The target is a non-specific serine/threonine protein kinase from flowering plants, possibly just one domain: MERKATILMNRYELGRMLGQGTFAKVYHARNLASNQSVAIKVIDKEKVLRVGMIEQIKREISIMRLVRHPNVVQLHEVMASKSKIYFAMEYVRGGELFGRVARGRLKEDAARKYFQQLIGAVDFCHSRGVYHRDLKPENLLVDEHGNLKVSDFGLSALKECQKQDGLLHTTLVHF

The starting design is an 80-residue minibinder: MEKKYKIGKVEIRFKPEEESITLFREDGKEKVEYKLSPSVQEAIESLVDSVAKENPESEDAGEVLFQLLAVAVERRRRRR

Co-folded model of the target and the binder:
């Protein structure tokens, strides 16, 4: 094998890039212990520290790790190196809801299912003090079983940091 | 305060003080209204705002939003 696999924290084997923005890259990865797929979001630590909101972000992240809902992308753990913060999250294979709907009409029963799942996920997280203040089409994913998954709960402070910095090149990619 | 968004032939209004969202299609010919808590409205409004900014003139994008959001209302005929 000519190429070495990239191993994160002796826990995850990084694979292909799933998405990229100015402040974050998202990779498919394999959990070495369980052989399960995950998504790893990578953010530069300096961008978070620059805006002075690190303690609020830590608090929201710790709550988000305990939140479990079938229609919310699960945050498994957060890891850090000297320069990077890594979010290990549930991997959702089916892609974005809006991409699927844009190619054809949404049947009424499917639309009702997605809406109920969306509102249920939002209500559940909000009742636990975890808010999504930057919901976008890219945050609405559909898994391989046809169920909605909402990403990026508890991470809206990262977007606020980007706006205060005055440089907003790309919106955060979904988790 | 009421916030309004137009995407194609679809209009969506958020009234957090009344805890309601109203959707219009076909220039007001079809109307759907339901209750939604202010905190959930904020999340849905963010979604709508994002679509409106990326696709302000798209009739398809407006229709997708209407189809997704309008099914929240139970559509029952009045019986007697």
């Amino acid at each position: 094998m000519e190429r070495k696999a990239t191993i994160l924290m002796n826990r995850y084997e990084l694979g292909r890039m799933l998405g990229q923005g100015t402040f974050a890259k998202v990779y498919h990865a394999r959990n070495l212990a369980s052989n399960q797929s995950v998504a790893i979001k990578v953010i530069d630590k300096e961008k978070v520290l620059r805006v002075g909101m690190i303690e609020q972000i830590k608090r929201e992240i710790s709550i988000m790790r305990l939140v479990r809902h079938p229609n919310v992308v699960q945050l498994h753990e957060v890891m850090a190196s000297k320069s990077k913060i890594y979010f290990a999250m549930e991997y959702v294979r089916g892609g974005e809801l809006f991409g699927r709907v844009a190619r054809g009409r949404l049947k009424e029963d499917a639309a009702r299912k997605y809406f109920q799942q969306l509102i249920g996920a939002v209500d559940f997280c909000h009742s636990r003090g975890v808010y999504h203040r930057d919901l976008k089409p890219e945050n609405l994913l559909v898994d391989e079983h046809g169920n909605l998954k909402v990403s990026d709960f508890g991470l809206s402070a990262l977007k606020e940091c980007q706006k205060q910095d005055g440089l907003l090149h790309t919106t955060l990619v979904h988790f | 305060m009421e916030k309004k968004y137009k995407i194609g032939k679809v209009e969506i209004r958020f009234k957090p003080e009344e805890e309601s969202i109203t959707l219009f299609r076909e220039d007001g010919k079809e109307k759907v209204e339901y209750k939604l808590s202010p905190s959930v409205q904020e999340a849905i409004e963010s979604l709508v705002d994002s679509v409106a900014k990326e696709n302000p003139e798209s009739e398809d994008a407006g229709e997708v939003l209407f189809q997704l959001l309008a099914v929240a209302v139970e559509r029952r005929r009045r019986r007697r």

Two binder helices cover the site. Helix 1 runs past target Ile119, Val122 and His126 to the loop around Leu135. Helix 2 lies across target Phe98, Val101, Tyr114 and Phe115, a hydrophobic patch bordered by Arg105, Glu108 and Arg112. Throughout, residues numbered above 80 are the target's and the rest are the binder's.

All structures and binding outcomes here are computed, and none has been tested experimentally. Each variant is made from the working design, the best so far, and compared with it.

## Variant 1: p.Leu47Ile and p.Val71Ile

Binder Leu47, in helix 1, nestles against target Leu135, Lys136, Pro137 and Leu140, while Val71, in helix 2, touches Arg112. Together, the substitutions are predicted to make the binder far less potent.

No reliable bound structure emerges, so contacts cannot explain the loss. Isoleucine branches closer to the backbone than leucine and may fit poorly at 47, but either change could be responsible.

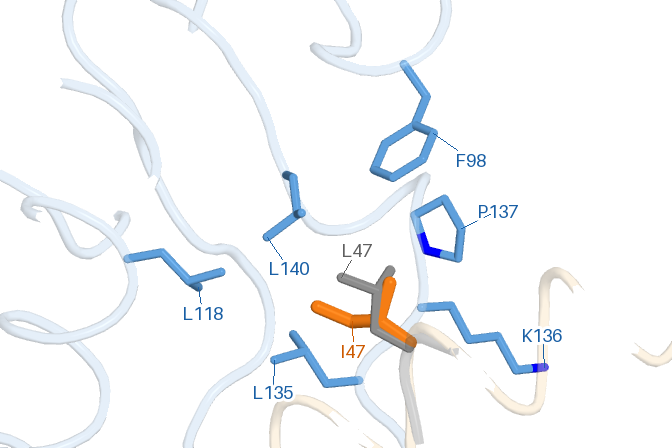
Close-up of p.Leu47Ile, with the old side chain gray, the new one orange, and target residues including Leu135, Pro137 and Leu140 blue. These views use one predicted model apiece and draw its polar contacts as dashes; a bond that most other predictions lack is treated as absent in the text.

## Variant 2: p.Ile44Leu and p.Leu68Ile

Binder Ile44 rests on target Leu118 and Ile119, and Leu68 on Leu97 and Tyr114. Next to the working design, this variant is expected to bind worse.

Leu44 keeps both partners, whereas Ile68 trades Tyr114 for Phe98. That shift makes position 68 the likelier cause.

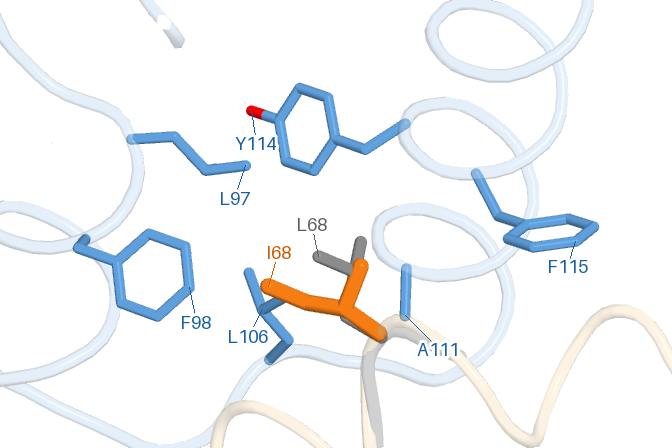
Binder p.Leu68Ile among target Leu97, Phe98 and Tyr114.

## Variant 3: p.Ala43Gly and p.Ile44Val

Binder Ala43 grazes target Val122, His126, His132 and Leu135, next to where Ile44 meets Leu118 and Ile119. In the modelled complex, shortening both reduces affinity.

Gly43 only brushes Leu135, Val44 has no lasting contact, and binder Ser46 leaves target Asp134. Lost hydrophobic surface and glycine's tendency to loosen helices may both contribute.

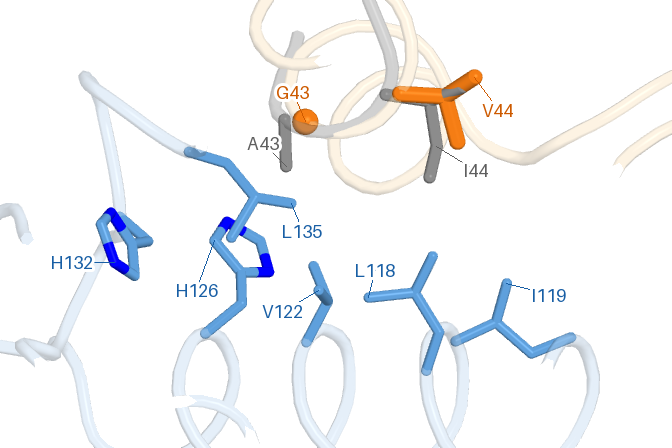
Binder p.Ala43Gly and p.Ile44Val near target Leu118, Ile119, Val122 and Leu135.

## Variant 4: p.Ala43His and p.Val73Ala

Binder Ala43 sits lightly against target Val122 and its neighbours, while Val73 makes no consistent contact. Per the model, this pair probably lowers affinity sharply.

The binder cannot be placed with confidence. Histidine may be too bulky for position 43, though an effect of Ala73 on the binder's fold is also possible.

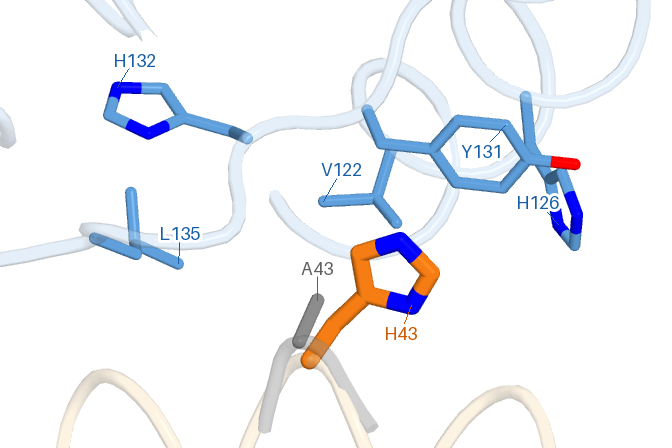
Binder p.Ala43His beside target Val122, His126 and His132.

## Variant 5: p.Leu69Met and p.Val71Glu

Binder Leu69 leans on target Phe115, and Val71 on Arg112. Under these substitutions, the predicted interface becomes neither stronger nor weaker, and neither is kept.

Met69 still covers Phe115. Glu71 touches Arg112 but also the negatively charged Glu108, so attraction and repulsion may roughly cancel.

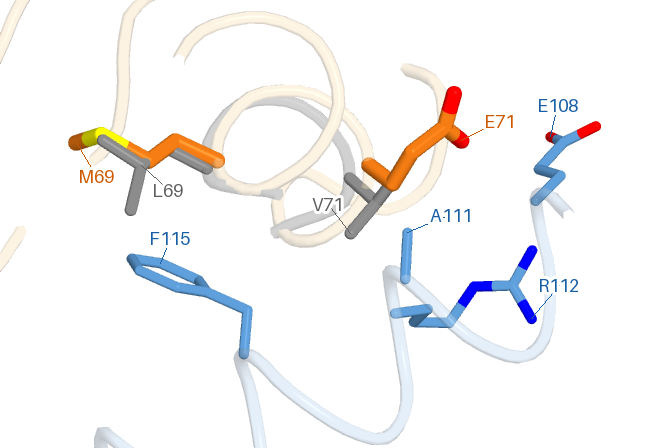
Binder p.Val71Glu and p.Leu69Met with target Glu108, Arg112 and Phe115.

## Variant 6: p.Val40Thr and p.Leu68Val

Binder Val40 contacts target Val122, and Leu68 spans Leu97 and Tyr114. Modelling suggests that the pair may leave the binder much less potent.

Thr40 gains a hydrogen bond to Asp123, but Val68 reaches only Leu97, and binder Leu69 loses Phe115. Thinner packing on the target's aromatic rings plausibly outweighs the new bond.

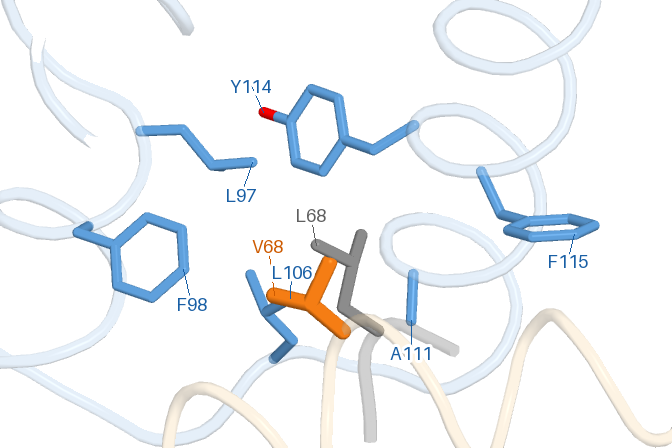
Binder p.Leu68Val among target Leu97, Tyr114 and Phe115.

## Variant 7: p.Ser50Val and p.Val71Leu

Binder Ser50 lies against target Lys136, and Val71 against Arg112. Compared with the working design, the variant is predicted to bind far worse.

There is no dependable pose to inspect. Both changes add hydrophobic bulk beside charged residues, which may fit badly, but their effects cannot be separated.

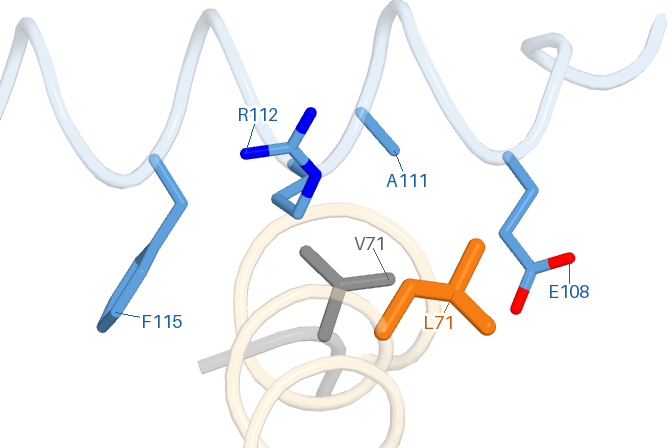
Binder p.Val71Leu near target Ala111, Arg112 and Phe115.

## Variant 8: p.Glu42Tyr and p.Leu47Phe

Binder Glu42 has no regular partner, while Leu47 fits against target Leu135 through Pro137 and Leu140. For the computed complex, this is a strongly affinity-reducing change.

The binding geometry is again uncertain. Two losses involving Leu47 suggest that the target loop prefers leucine's shape, although each comes with a second substitution.

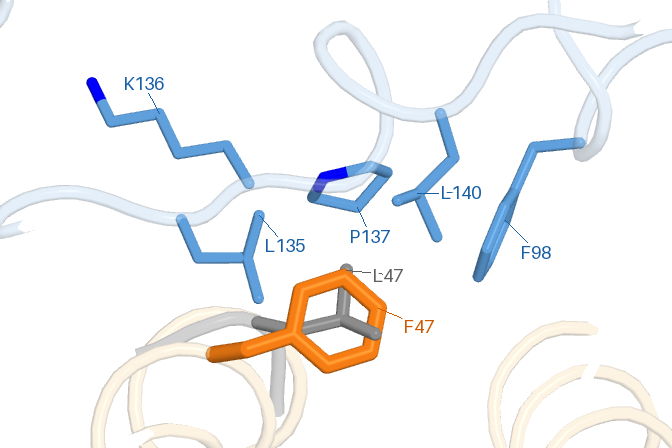
Binder p.Leu47Phe beside target Leu135, Pro137 and Leu140.

## Variant 9: p.Val51Ala and p.Arg75Glu

Binder Val51 touches target Phe98 and Pro137, and Arg75, late in helix 2, holds no stable contact. According to the model, the pair probably boosts affinity, and both substitutions enter the working design.

Glu75 forms a salt bridge with Arg112 and a hydrogen bond to Gln116, while Ala51 merely skims Pro137. Reversing the charge beside a target arginine is the likelier source of the gain, though it is not tested alone.

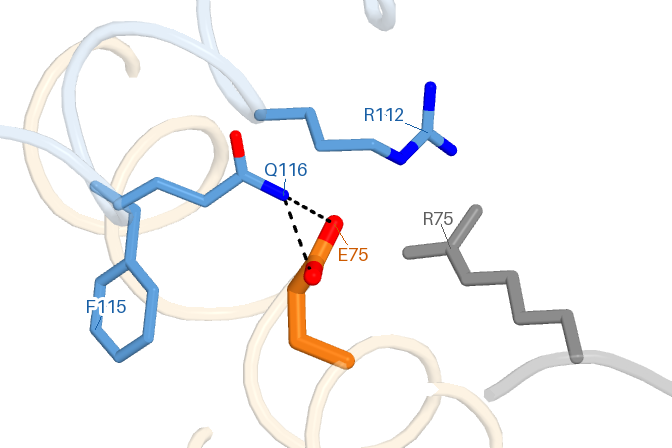
Binder p.Arg75Glu with target Arg112, Phe115 and Gln116, the old binder laid onto the new pose.

## Variant 10: p.Glu63Tyr and p.Leu68Phe

In the updated working design, binder Glu63 touches target Gly104, and Leu68 sits on Tyr114 and Phe115. With these two aromatics, the interface is expected to become much weaker.

Tyr63 finds no steady partner. Phe68 adds Leu97, Leu106 and Leu118, yet binder Val71 loses Phe115. The ring may wedge helix 2 out of position despite touching more of the target.

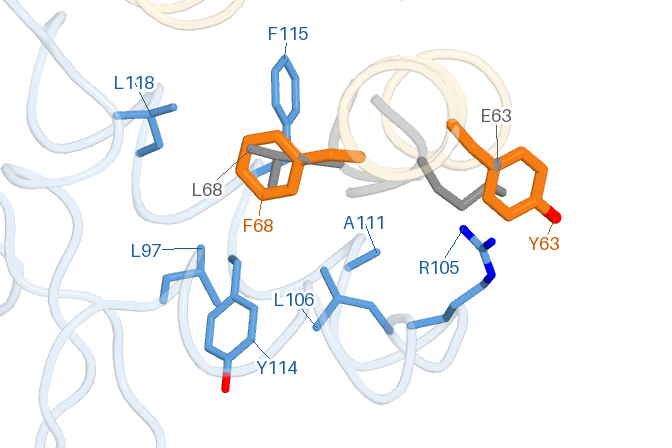
Binder p.Leu68Phe and p.Glu63Tyr among target Arg105, Leu106, Tyr114 and Phe115.

## Variant 11: p.Val64Trp and p.Leu68Tyr

Binder Val64 meets target Phe98, Val101 and Gly104, one helical turn from Leu68 on Tyr114 and Phe115. These substitutions are predicted to render the binder far less potent.

Trp64 reaches Leu106 and Tyr68 reaches Leu118, but binder Gln67 and Val71 lose their packing against Leu106 and Phe115, respectively. Large rings again seem to displace their neighbours.

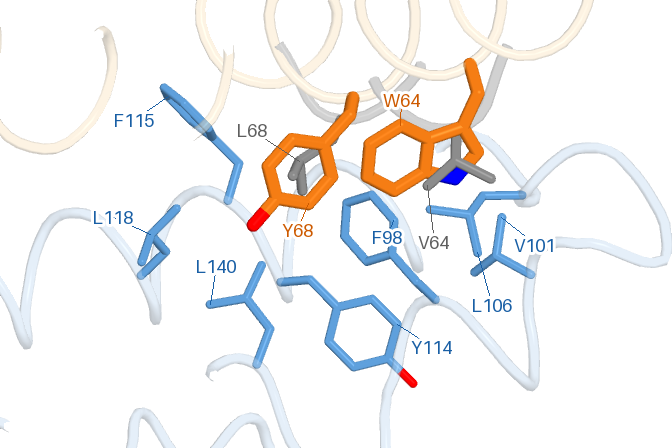
Binder p.Leu68Tyr and p.Val64Trp with target Phe98, Leu106, Tyr114 and Phe115.

## Variant 12: p.Leu36Thr and p.Val64Ile

Binder Leu36 lies in a loop without lasting target contact, while Val64 rests on Phe98, Val101 and Gly104. Next to the working design, this variant binds better in the model, so both changes carry forward.

Ile64 keeps the same partners and Thr36 gains none, so the contacts offer no clear explanation. An extra carbon at 64 may fill space more snugly, or threonine may suit the loop.

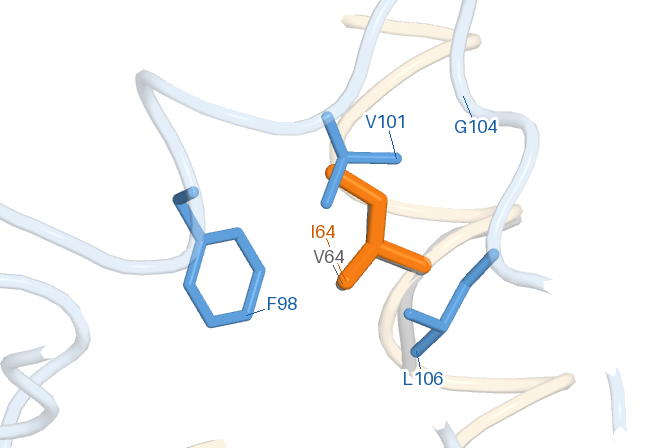
Binder p.Val64Ile beside target Phe98, Val101 and Gly104.

## Variant 13: p.Val40Gln and p.Ala61His

Binder Val40 now contacts target Ile119, and Ala61, in helix 2, contacts Phe98. In the predicted complex, the pair enhances affinity and joins the working design.

Gln40 retains Ile119 and hydrogen-bonds to Asp123, while His61 spans Phe98 and Pro137. Either addition could outweigh the salt bridge lost between binder Glu74 and target Arg112.

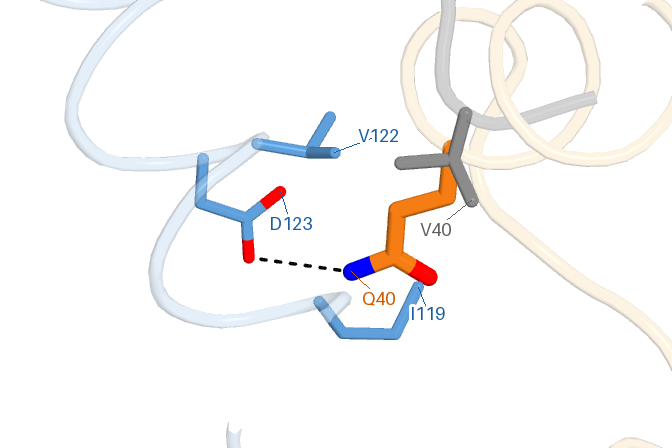
Binder p.Val40Gln near target Ile119, Val122 and Asp123.

## Variant 14: p.Tyr34Phe and p.Ala72Gly

Binder Tyr34, on a strand, has no consistent target contact, and Ala72 lies on Phe115. Per the model, these changes probably leave affinity about the same, and the working design stands.

Phe34 remains unengaged, and Gly72 only grazes Phe115. The missing methyl group may matter little, or new packing between binder Ser39 and target His126 may compensate.

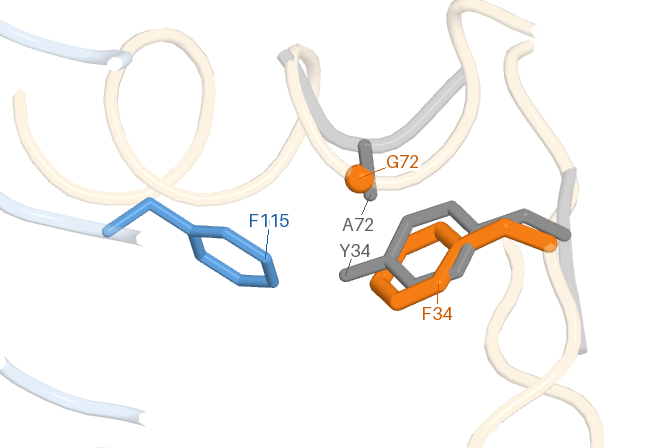
Binder p.Ala72Gly and p.Tyr34Phe with target Phe115.

## Variant 15: p.Ser50Trp and p.Arg78Lys

Binder Ser50 touches target Lys136, while Arg78 forms a salt bridge with Glu108 close to the like-charged Arg112. Under these substitutions, the computed interface becomes far weaker.

No trustworthy pose results. Both replacements for Ser50 accompany large losses, hinting that the target loop wants a small polar neighbour, though Lys78 may share the blame.

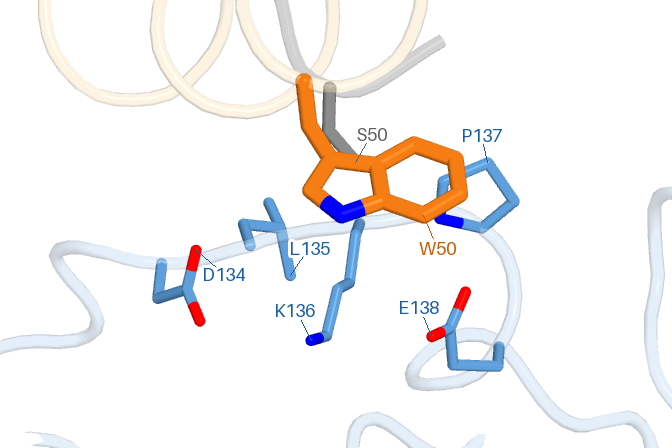
Binder p.Ser50Trp beside target Asp134 through Glu138.

## Variant 16: p.Ile44Leu and p.Asp49Ala

Binder Ile44 now only brushes target Phe115 and Ile119, and Asp49 has no steady partner. The pair is predicted to leave the binder about equally potent and is not adopted.

Leu44 settles on Ile119, while Ala49 stays off the interface. This apparent tolerance of Leu44 supports blaming position 68 in variant 2, although the surrounding design has changed.

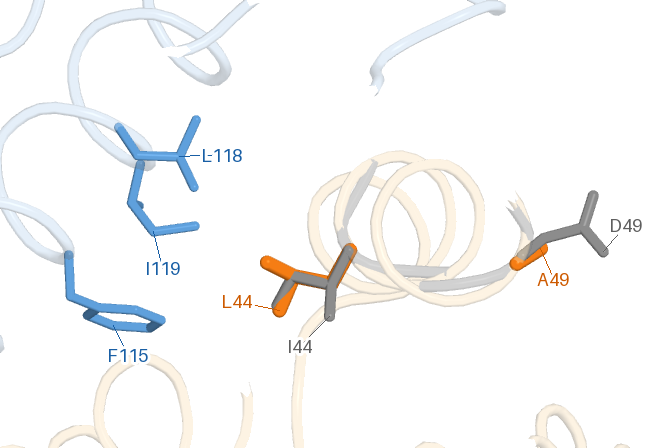
Binder p.Ile44Leu and p.Asp49Ala with target Phe115, Leu118 and Ile119.

## Variant 17: p.Ser39Glu and p.Ala72Gly

Binder Ser39 hydrogen-bonds to target His126, and Ala72 touches Phe115. This variant is expected to bind about as well as the working design, which stays unchanged.

Glu39 rests against His126 without the hydrogen bond, and Gly72 nearly loses Phe115. Gains elsewhere, including a restored salt bridge from binder Glu74 to target Arg112, may balance those losses.

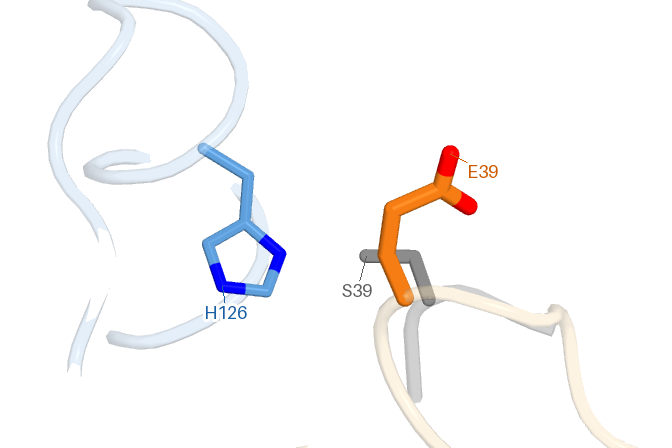
Binder p.Ser39Glu beside target His126.

## The resulting design

The best design is variant 13, which carries p.Leu36Thr, p.Val40Gln, p.Val51Ala, p.Ala61His, p.Val64Ile and p.Arg75Glu. It is predicted to bind far better than the start, with a confidently modelled interface.

Its sequence is: MEKKYKIGKVEIRFKPEEESITLFREDGKEKVEYKTSPSQQEAIESLVDSAAKENPESEDHGEILFQLLAVAVEERRRRR

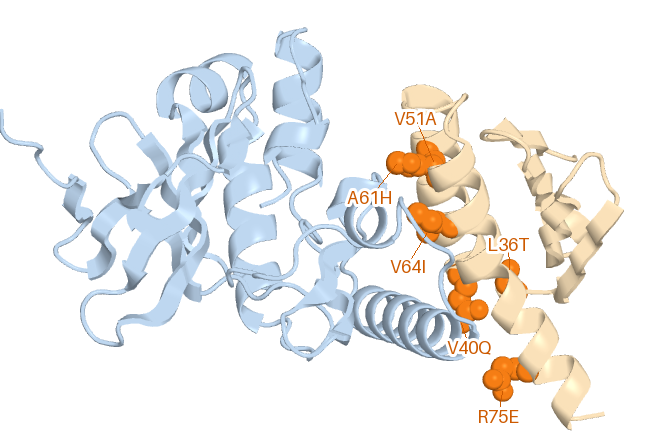
The whole final complex, with the target pale blue, the binder pale orange and side chains that differ from the start as orange spheres.

## What this target wants

The predictions favor medium-sized aliphatic side chains at the centre: binder Leu47 against the target's Leu135 loop, Ile64 on Phe98 and Val101, and Leu68 on Tyr114 and Phe115. Binder Leu69, Val71 and Ala72 also surround Phe115, and His61 adds a ring against Phe98 and Pro137.

At the rim, they favor complementary polar groups. Binder Gln40 pairs with target Asp123, Glu63 with Arg105, Glu75 with Arg112, and Arg78 with Glu108.

They disfavor aromatics at binder positions 47, 64 and 68, beta-branched residues at 47 and 68, hydrophobic bulk at 50, and glycine or histidine in place of Ala43. Because every variant changes two residues, these preferences are inferences, but together they suggest that a well-fitting side chain serves this site better than a larger one.